# Nanobody swaps against a RelE/ParE family toxin

The target is a type II toxin-antitoxin system RelE/ParE family toxin from Frigoriflavimonas asaccharolytica.

Target sequence: MVGKITFTSRFIQQLDYLQQALYQEKYFSSIENVDVYIDKIYDYIEENIEKPTVRKNNQAKFKKHGKKYLKYKANQRTTWYIFFDDKDGKFLVNYIINNHSHTFSELL

Starting nanobody, numbered sequentially along the chain: QVQLQESGGGLVQPGGSLRLSCAASGDTVSNYVAGWYRQSPGKQRELVATITKSGRKIHVYSVKGRFTISRENAKNAWYLQMNSLKPEDTGVYYCHAMAPGVPPSWGQGTQVTVSS

None of this rests on experiment: the structures and binding outcomes are all predictions.

## CDR2 at the target's Phe7 and Ile12

The first mutant is I58A. The binder's Ile58, in CDR2, rests against the target's Phe7, Ile12 and Tyr42. Predicted affinity drops sharply relative to the reference, meaning the best design so far, which for now is the starting one. No reliable bound structure emerges for the mutant. Alanine's lone methyl group probably leaves a hole among these hydrophobic side chains.

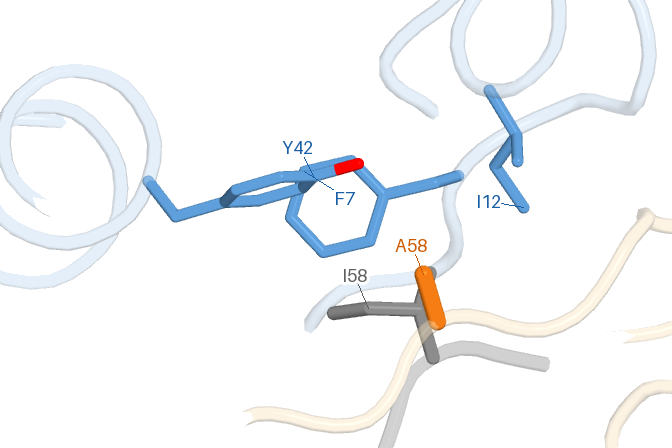
I58A beside target Phe7, Ile12 and Tyr42, with the old side chain in gray, the new one in orange and target residues in blue. The close-ups each come from a single predicted structure, whose polar contacts are dashed; the discussion ignores those that don't recur across predictions.

I58V shortens the same isoleucine, facing the same patch, by one carbon. The computed strength of binding shrinks, though less than with alanine. Val58 still reaches the target's Phe7, Ile12 and Tyr42, so the difference may lie in how snugly it fills the space between them. Ile58 stays.

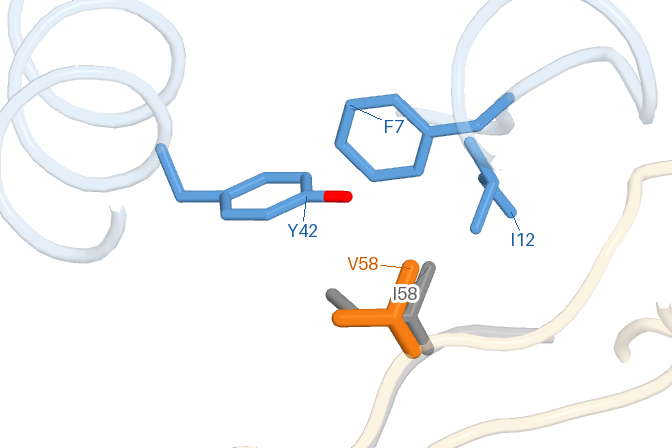
I58V with target Phe7, Ile12 and Tyr42.

## The loops and the target's Asp16 to Glu46 stretch

P100I replaces a CDR3 proline that lies against the target's Tyr23 and Ile31. Against the reference, it is predicted to make a far poorer binder, and the mutant cannot be placed on the target with confidence. Both side chains are hydrophobic, so shape is a plausible cause: a beta-branched residue may not suit this turn of the loop.

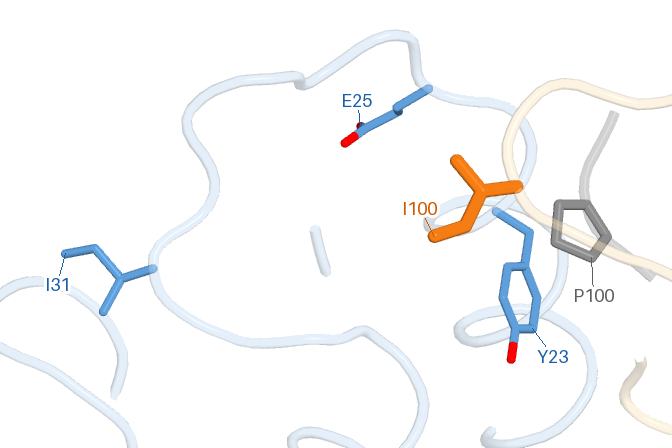
P100I with target Tyr23, Glu25 and Ile31.

R56G removes a CDR2 side chain that forms salt bridges with the target's Asp39, Asp43 and Glu46 and leans on its Tyr42. Once the swap is made, the modelled interaction is badly undermined, leaving no trustworthy complex to inspect. Glycine offers neither charge nor packing surface to this acidic patch, and it may also loosen the loop.

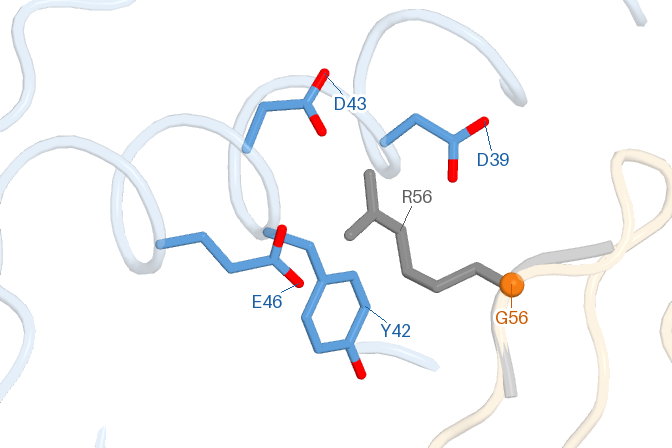
R56G, laid onto the reference's pose, with target Asp39, Tyr42, Asp43 and Glu46.

R56Y trades that salt-bridging arginine for an aromatic ring with a hydroxyl. Given this swap, the nanobody is expected to bind far worse. Its position on the target becomes uncertain. Tyrosine is large and can donate a hydrogen bond, but that seems a poor substitute for a positive charge among clustered carboxylates.

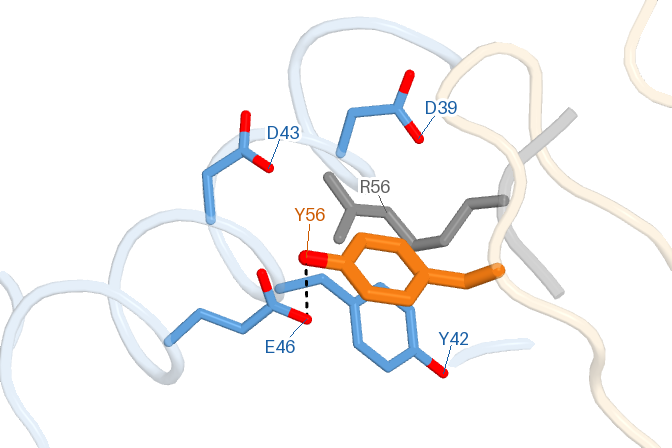
R56Y with target Asp39, Tyr42, Asp43 and Glu46.

T28S takes a methyl group off Thr28 in CDR1, which has no consistent contact with the target. Predicted affinity stays about the same. Ser28 does not engage the target either, which likely explains the indifference, and the starting design remains the reference.

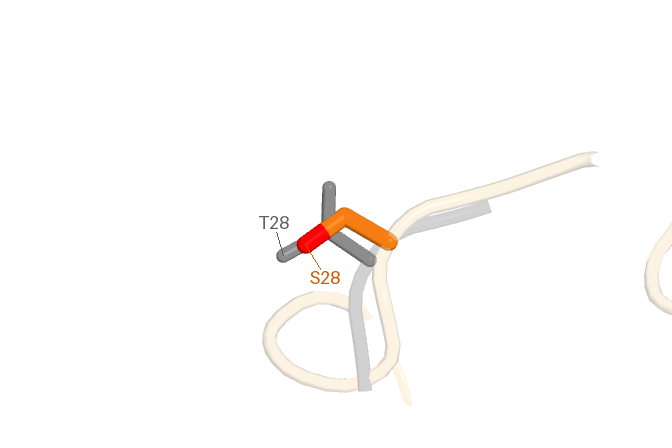
T28S, with no target residue near enough to draw.

M98N alters a CDR3 methionine that lies along the target's Asp16, Gln19 and Gln20. The predicted strength of binding shrinks greatly, and no dependable binding mode is found. Polar neighbors do not necessarily call for a polar partner. Methionine probably covers the carbon portions of those side chains, which the shorter, more polar asparagine would do poorly.

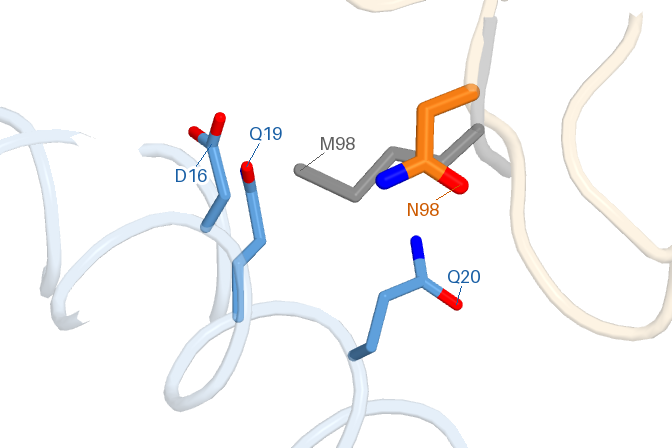
M98N with target Asp16, Gln19 and Gln20.

K53N changes the CDR2 lysine that rests against the target's Asp35 and forms a salt bridge with it. Compared with the reference, the result is predicted to be a much poorer binder. The mutant's complex is too uncertain to read contacts from, but asparagine is neutral and shorter, so losing the ion pair is the likely cost.

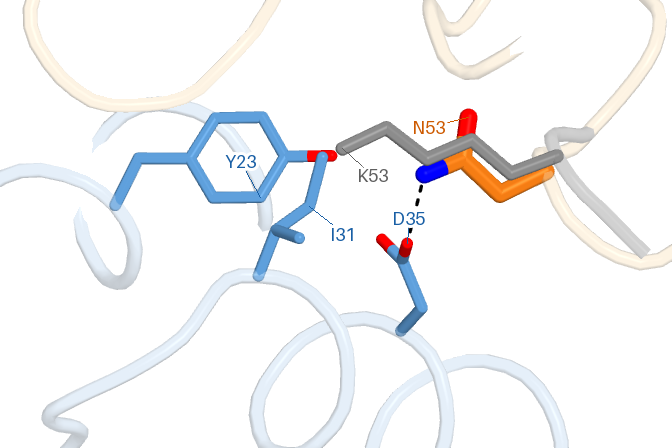
K53N with target Tyr23, Ile31 and Asp35.

R56F returns to the binder's arginine at the target's Asp39, Tyr42, Asp43 and Glu46. With phenylalanine there, the computed interaction is severely weakened, again without a credible bound arrangement. Glycine, tyrosine and phenylalanine differ widely in size but all lack a charge, which points to the salt bridges as the main contribution of Arg56. The reference is unchanged.

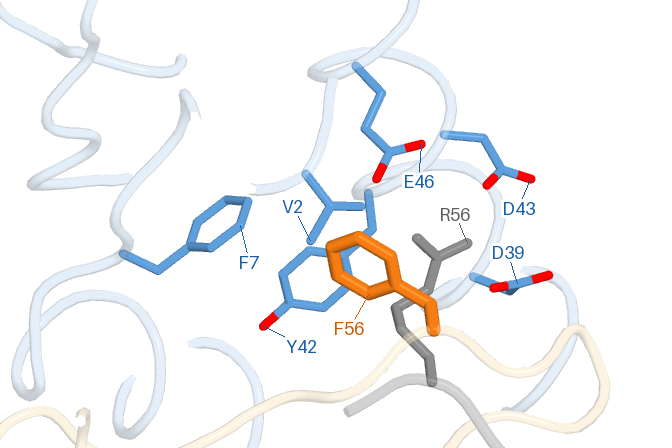
R56F with target residues including Asp39, Tyr42, Asp43 and Glu46.

## CDR2 and CDR3 around the target's Gln19, Tyr23 and Tyr42

T52Y enlarges a CDR2 threonine that only grazes the target's Asp39. With this swap, the nanobody is expected to bind far better, and the mutant becomes the reference. Tyr52 lies against the target's Gln19, Ile38 and Tyr42 and hydrogen bonds to Tyr42. Elsewhere, the binder's Tyr37 gains a hydrogen bond to target Asp16, and the binder's Met98 now reaches target Tyr23. The ring appears to fill space between helical stretches of the target that threonine leaves empty.

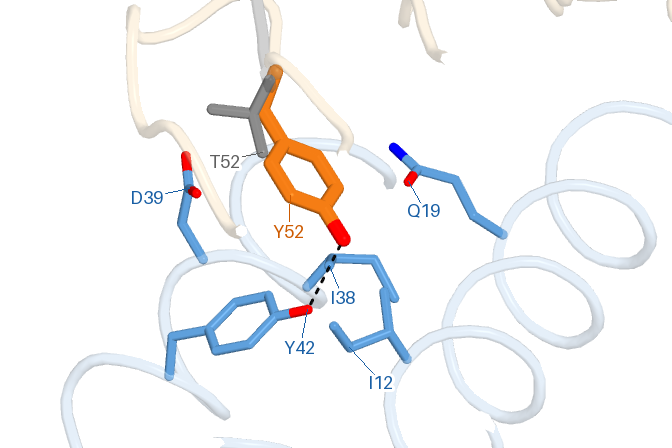
T52Y with target Ile12, Gln19, Ile38, Asp39 and Tyr42.

A99F, made on the T52Y background, puts a ring on a CDR3 alanine that just brushes the target's Tyr23. Predicted affinity is essentially level, and the swap is not kept. Phe99 makes equally marginal contact with Tyr23, although the binder's Tyr61 picks up packing against target Phe7. The added bulk seems to find little to cover.

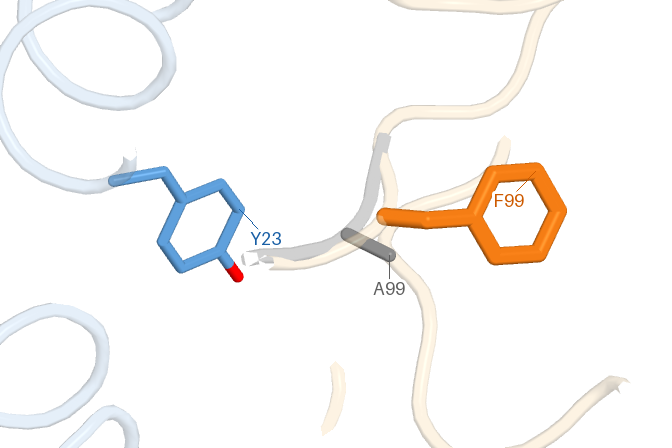
A99F with target Tyr23.

Y52L replaces the new tyrosine, which touches the target's Gln19, Ile38 and Tyr42, with an aliphatic side chain. The computed strength of binding persists at about the same level. Leu52 keeps only the packing against Tyr42. The hydrogen bond to that residue goes, as do the links from binder Tyr37 to target Asp16 and from binder Met98 to target Tyr23. This suggests that hydrophobic bulk against Tyr42 matters more than those extra contacts. The reference keeps Tyr52.

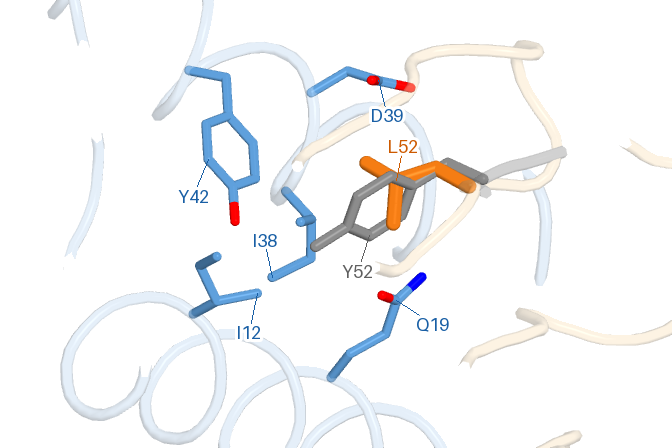
Y52L with target Ile12, Gln19, Ile38, Asp39 and Tyr42.

V102T exchanges a methyl for a hydroxyl on a CDR3 valine that skims the target's Gln24. Against the reference, binding is predicted to be about unchanged, so Val102 stays. Thr102 makes a backbone hydrogen bond with Gln24, but at the edge of an interface such a bond may do little more than replace one to water.

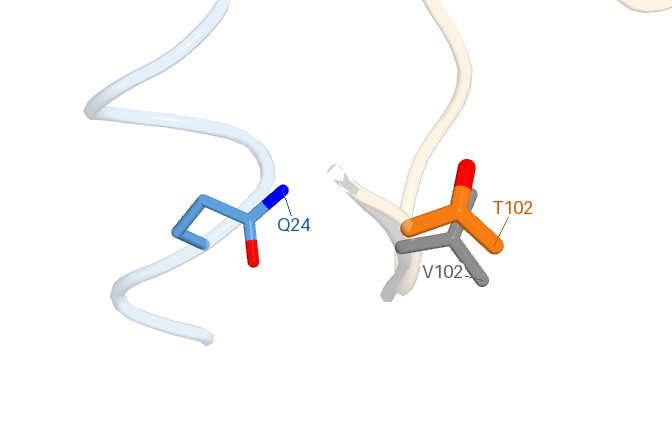
V102T with target Gln24.

Y52S keeps a hydroxyl at binder position 52 but removes the ring that meets the target's Gln19, Ile38 and Tyr42. Once it is made, the predicted interaction is greatly undermined. Ser52 has only a glancing contact with target Asp39, just like the original threonine. Small polar residues apparently cannot reach the surface that tyrosine and leucine cover, and Tyr52 is retained.

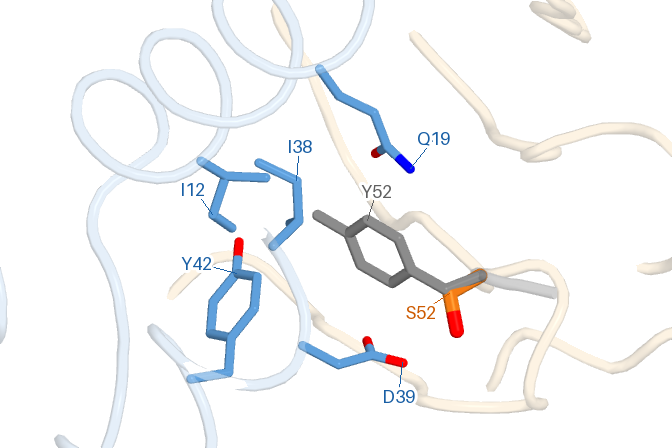
Y52S with target Ile12, Gln19, Ile38, Asp39 and Tyr42.

M98F puts an aromatic ring in place of the CDR3 methionine, which in the reference contacts the target's Asp16, Gln19, Gln20 and Tyr23. Given this swap, the nanobody is expected to bind better, and the reference now carries both T52Y and M98F. Phe98 has the same neighbors, so a flatter, more rigid side chain may simply cover them more effectively.

Other contacts shift too. The target's Asp16 now hydrogen bonds to the binder's Tyr52 instead of its Tyr37, Tyr52 loses its packing with target Ile38, and the binder's Tyr61 settles against target Phe7. Their share in the gain cannot be separated from that of the ring's own packing.

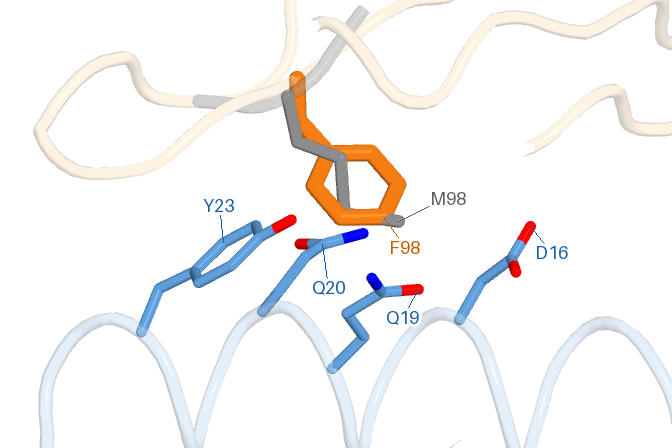
M98F with target Asp16, Gln19, Gln20 and Tyr23.

## CDR2 at the target's Asp39

S54N lengthens a CDR2 serine that hydrogen bonds to the target's Asp39. Predicted affinity hardly moves, and Ser54 stays. Asn54 bonds to the same aspartate, while the binder's Tyr61 loses its packing against target Phe7. Either small hydrogen bond donor seems adequate here.

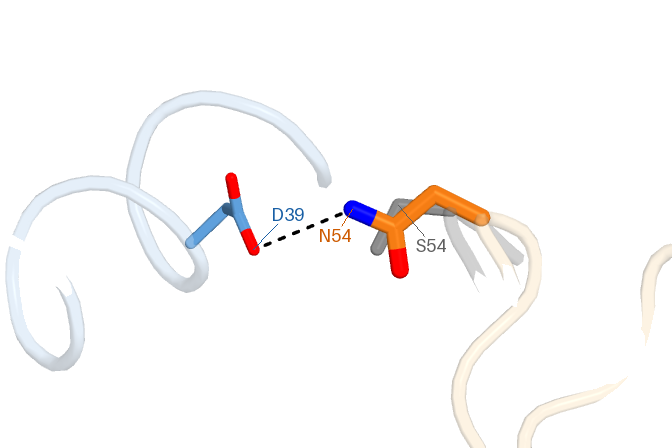
S54N with target Asp39.

## CDR3 along the target's Asp16 to Tyr23 helix

P100Y changes the CDR3 proline, which in the current reference rests on the target's Tyr23. The modelled strength of binding holds roughly steady, so the swap is not carried forward. Tyr100 contacts both Tyr23 and Ile31 of the target. Proline is thus not essential on this background, and a flat ring may fit where branched isoleucine does not. However, P100I is a mutant of the starting design, so the two are not a clean comparison.

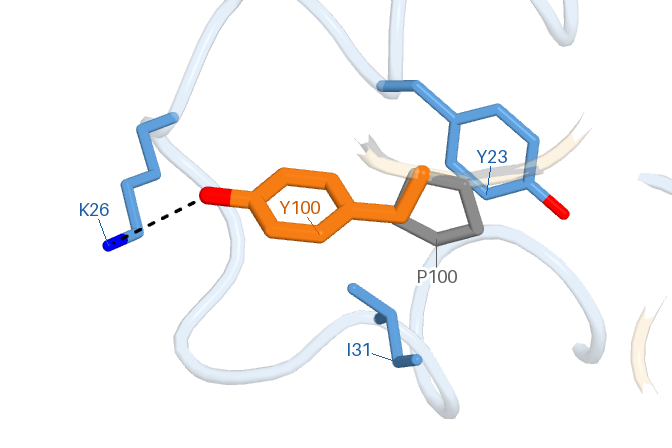
P100Y with target Tyr23, Lys26 and Ile31.

F98H substitutes a smaller, polar ring for the binder's phenylalanine over the target's Asp16, Gln19, Gln20 and Tyr23. Against the reference, it is predicted to give a poorer binder. His98 hydrogen bonds to Asp16 and still lies against the others, but the bond apparently does not repay the lost hydrophobic surface. That reading also fits asparagine faring much worse than methionine here.

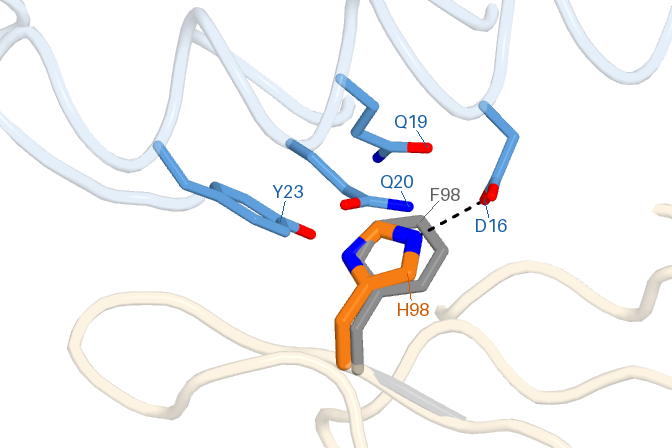
F98H with target Asp16, Gln19, Gln20 and Tyr23.

## The whole interface

The best design overall carries T52Y and M98F. It is predicted to bind far better than the starting nanobody, and its interface is modelled with confidence.

Final sequence: QVQLQESGGGLVQPGGSLRLSCAASGDTVSNYVAGWYRQSPGKQRELVATIYKSGRKIHVYSVKGRFTISRENAKNAWYLQMNSLKPEDTGVYYCHAFAPGVPPSWGQGTQVTVSS

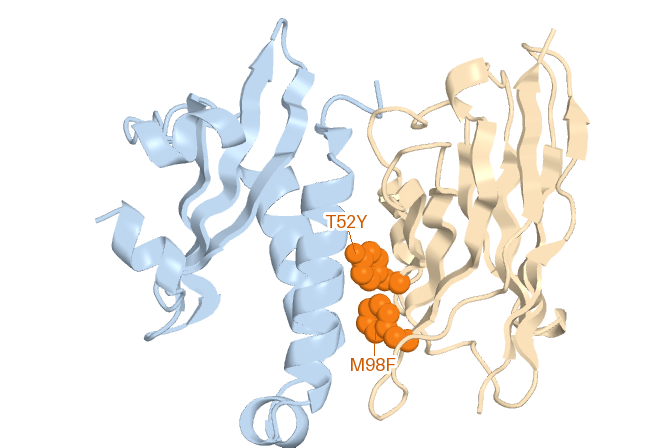
The final complex, with the target in pale blue, the binder in pale orange and the side chains that differ from the start as orange spheres.

The predictions favor a CDR2 that combines positive charge with close hydrophobic packing. Arg56 pairs with the target's Asp39, Asp43 and Glu46, and Lys53 with its Asp35, while serine or asparagine at binder position 54 supplies a hydrogen bond to Asp39. Position 58 prefers a full isoleucine against the target's Phe7, Ile12 and Tyr42. Position 52 needs enough bulk to reach that same Tyr42, which tyrosine and leucine both provide.

In CDR3, the predictions favor a large nonpolar residue at 98, with phenylalanine the best of those tried, and proline or tyrosine at 100. The framework also takes part: the binder's Leu47 and Tyr61 make backbone hydrogen bonds with the target's Ser9 and Phe7 respectively, though no mutant tests their importance.

The changes to avoid, going by the predictions, are removing the charge at binder position 53 or 56, shrinking 58, placing a small polar residue at 52, making 98 polar, and putting isoleucine at 100. The swaps tried at the peripheral positions 28, 99 and 102 make little difference. On this target, the computed gains seem to come from covering surface well more than from adding hydrogen bonds.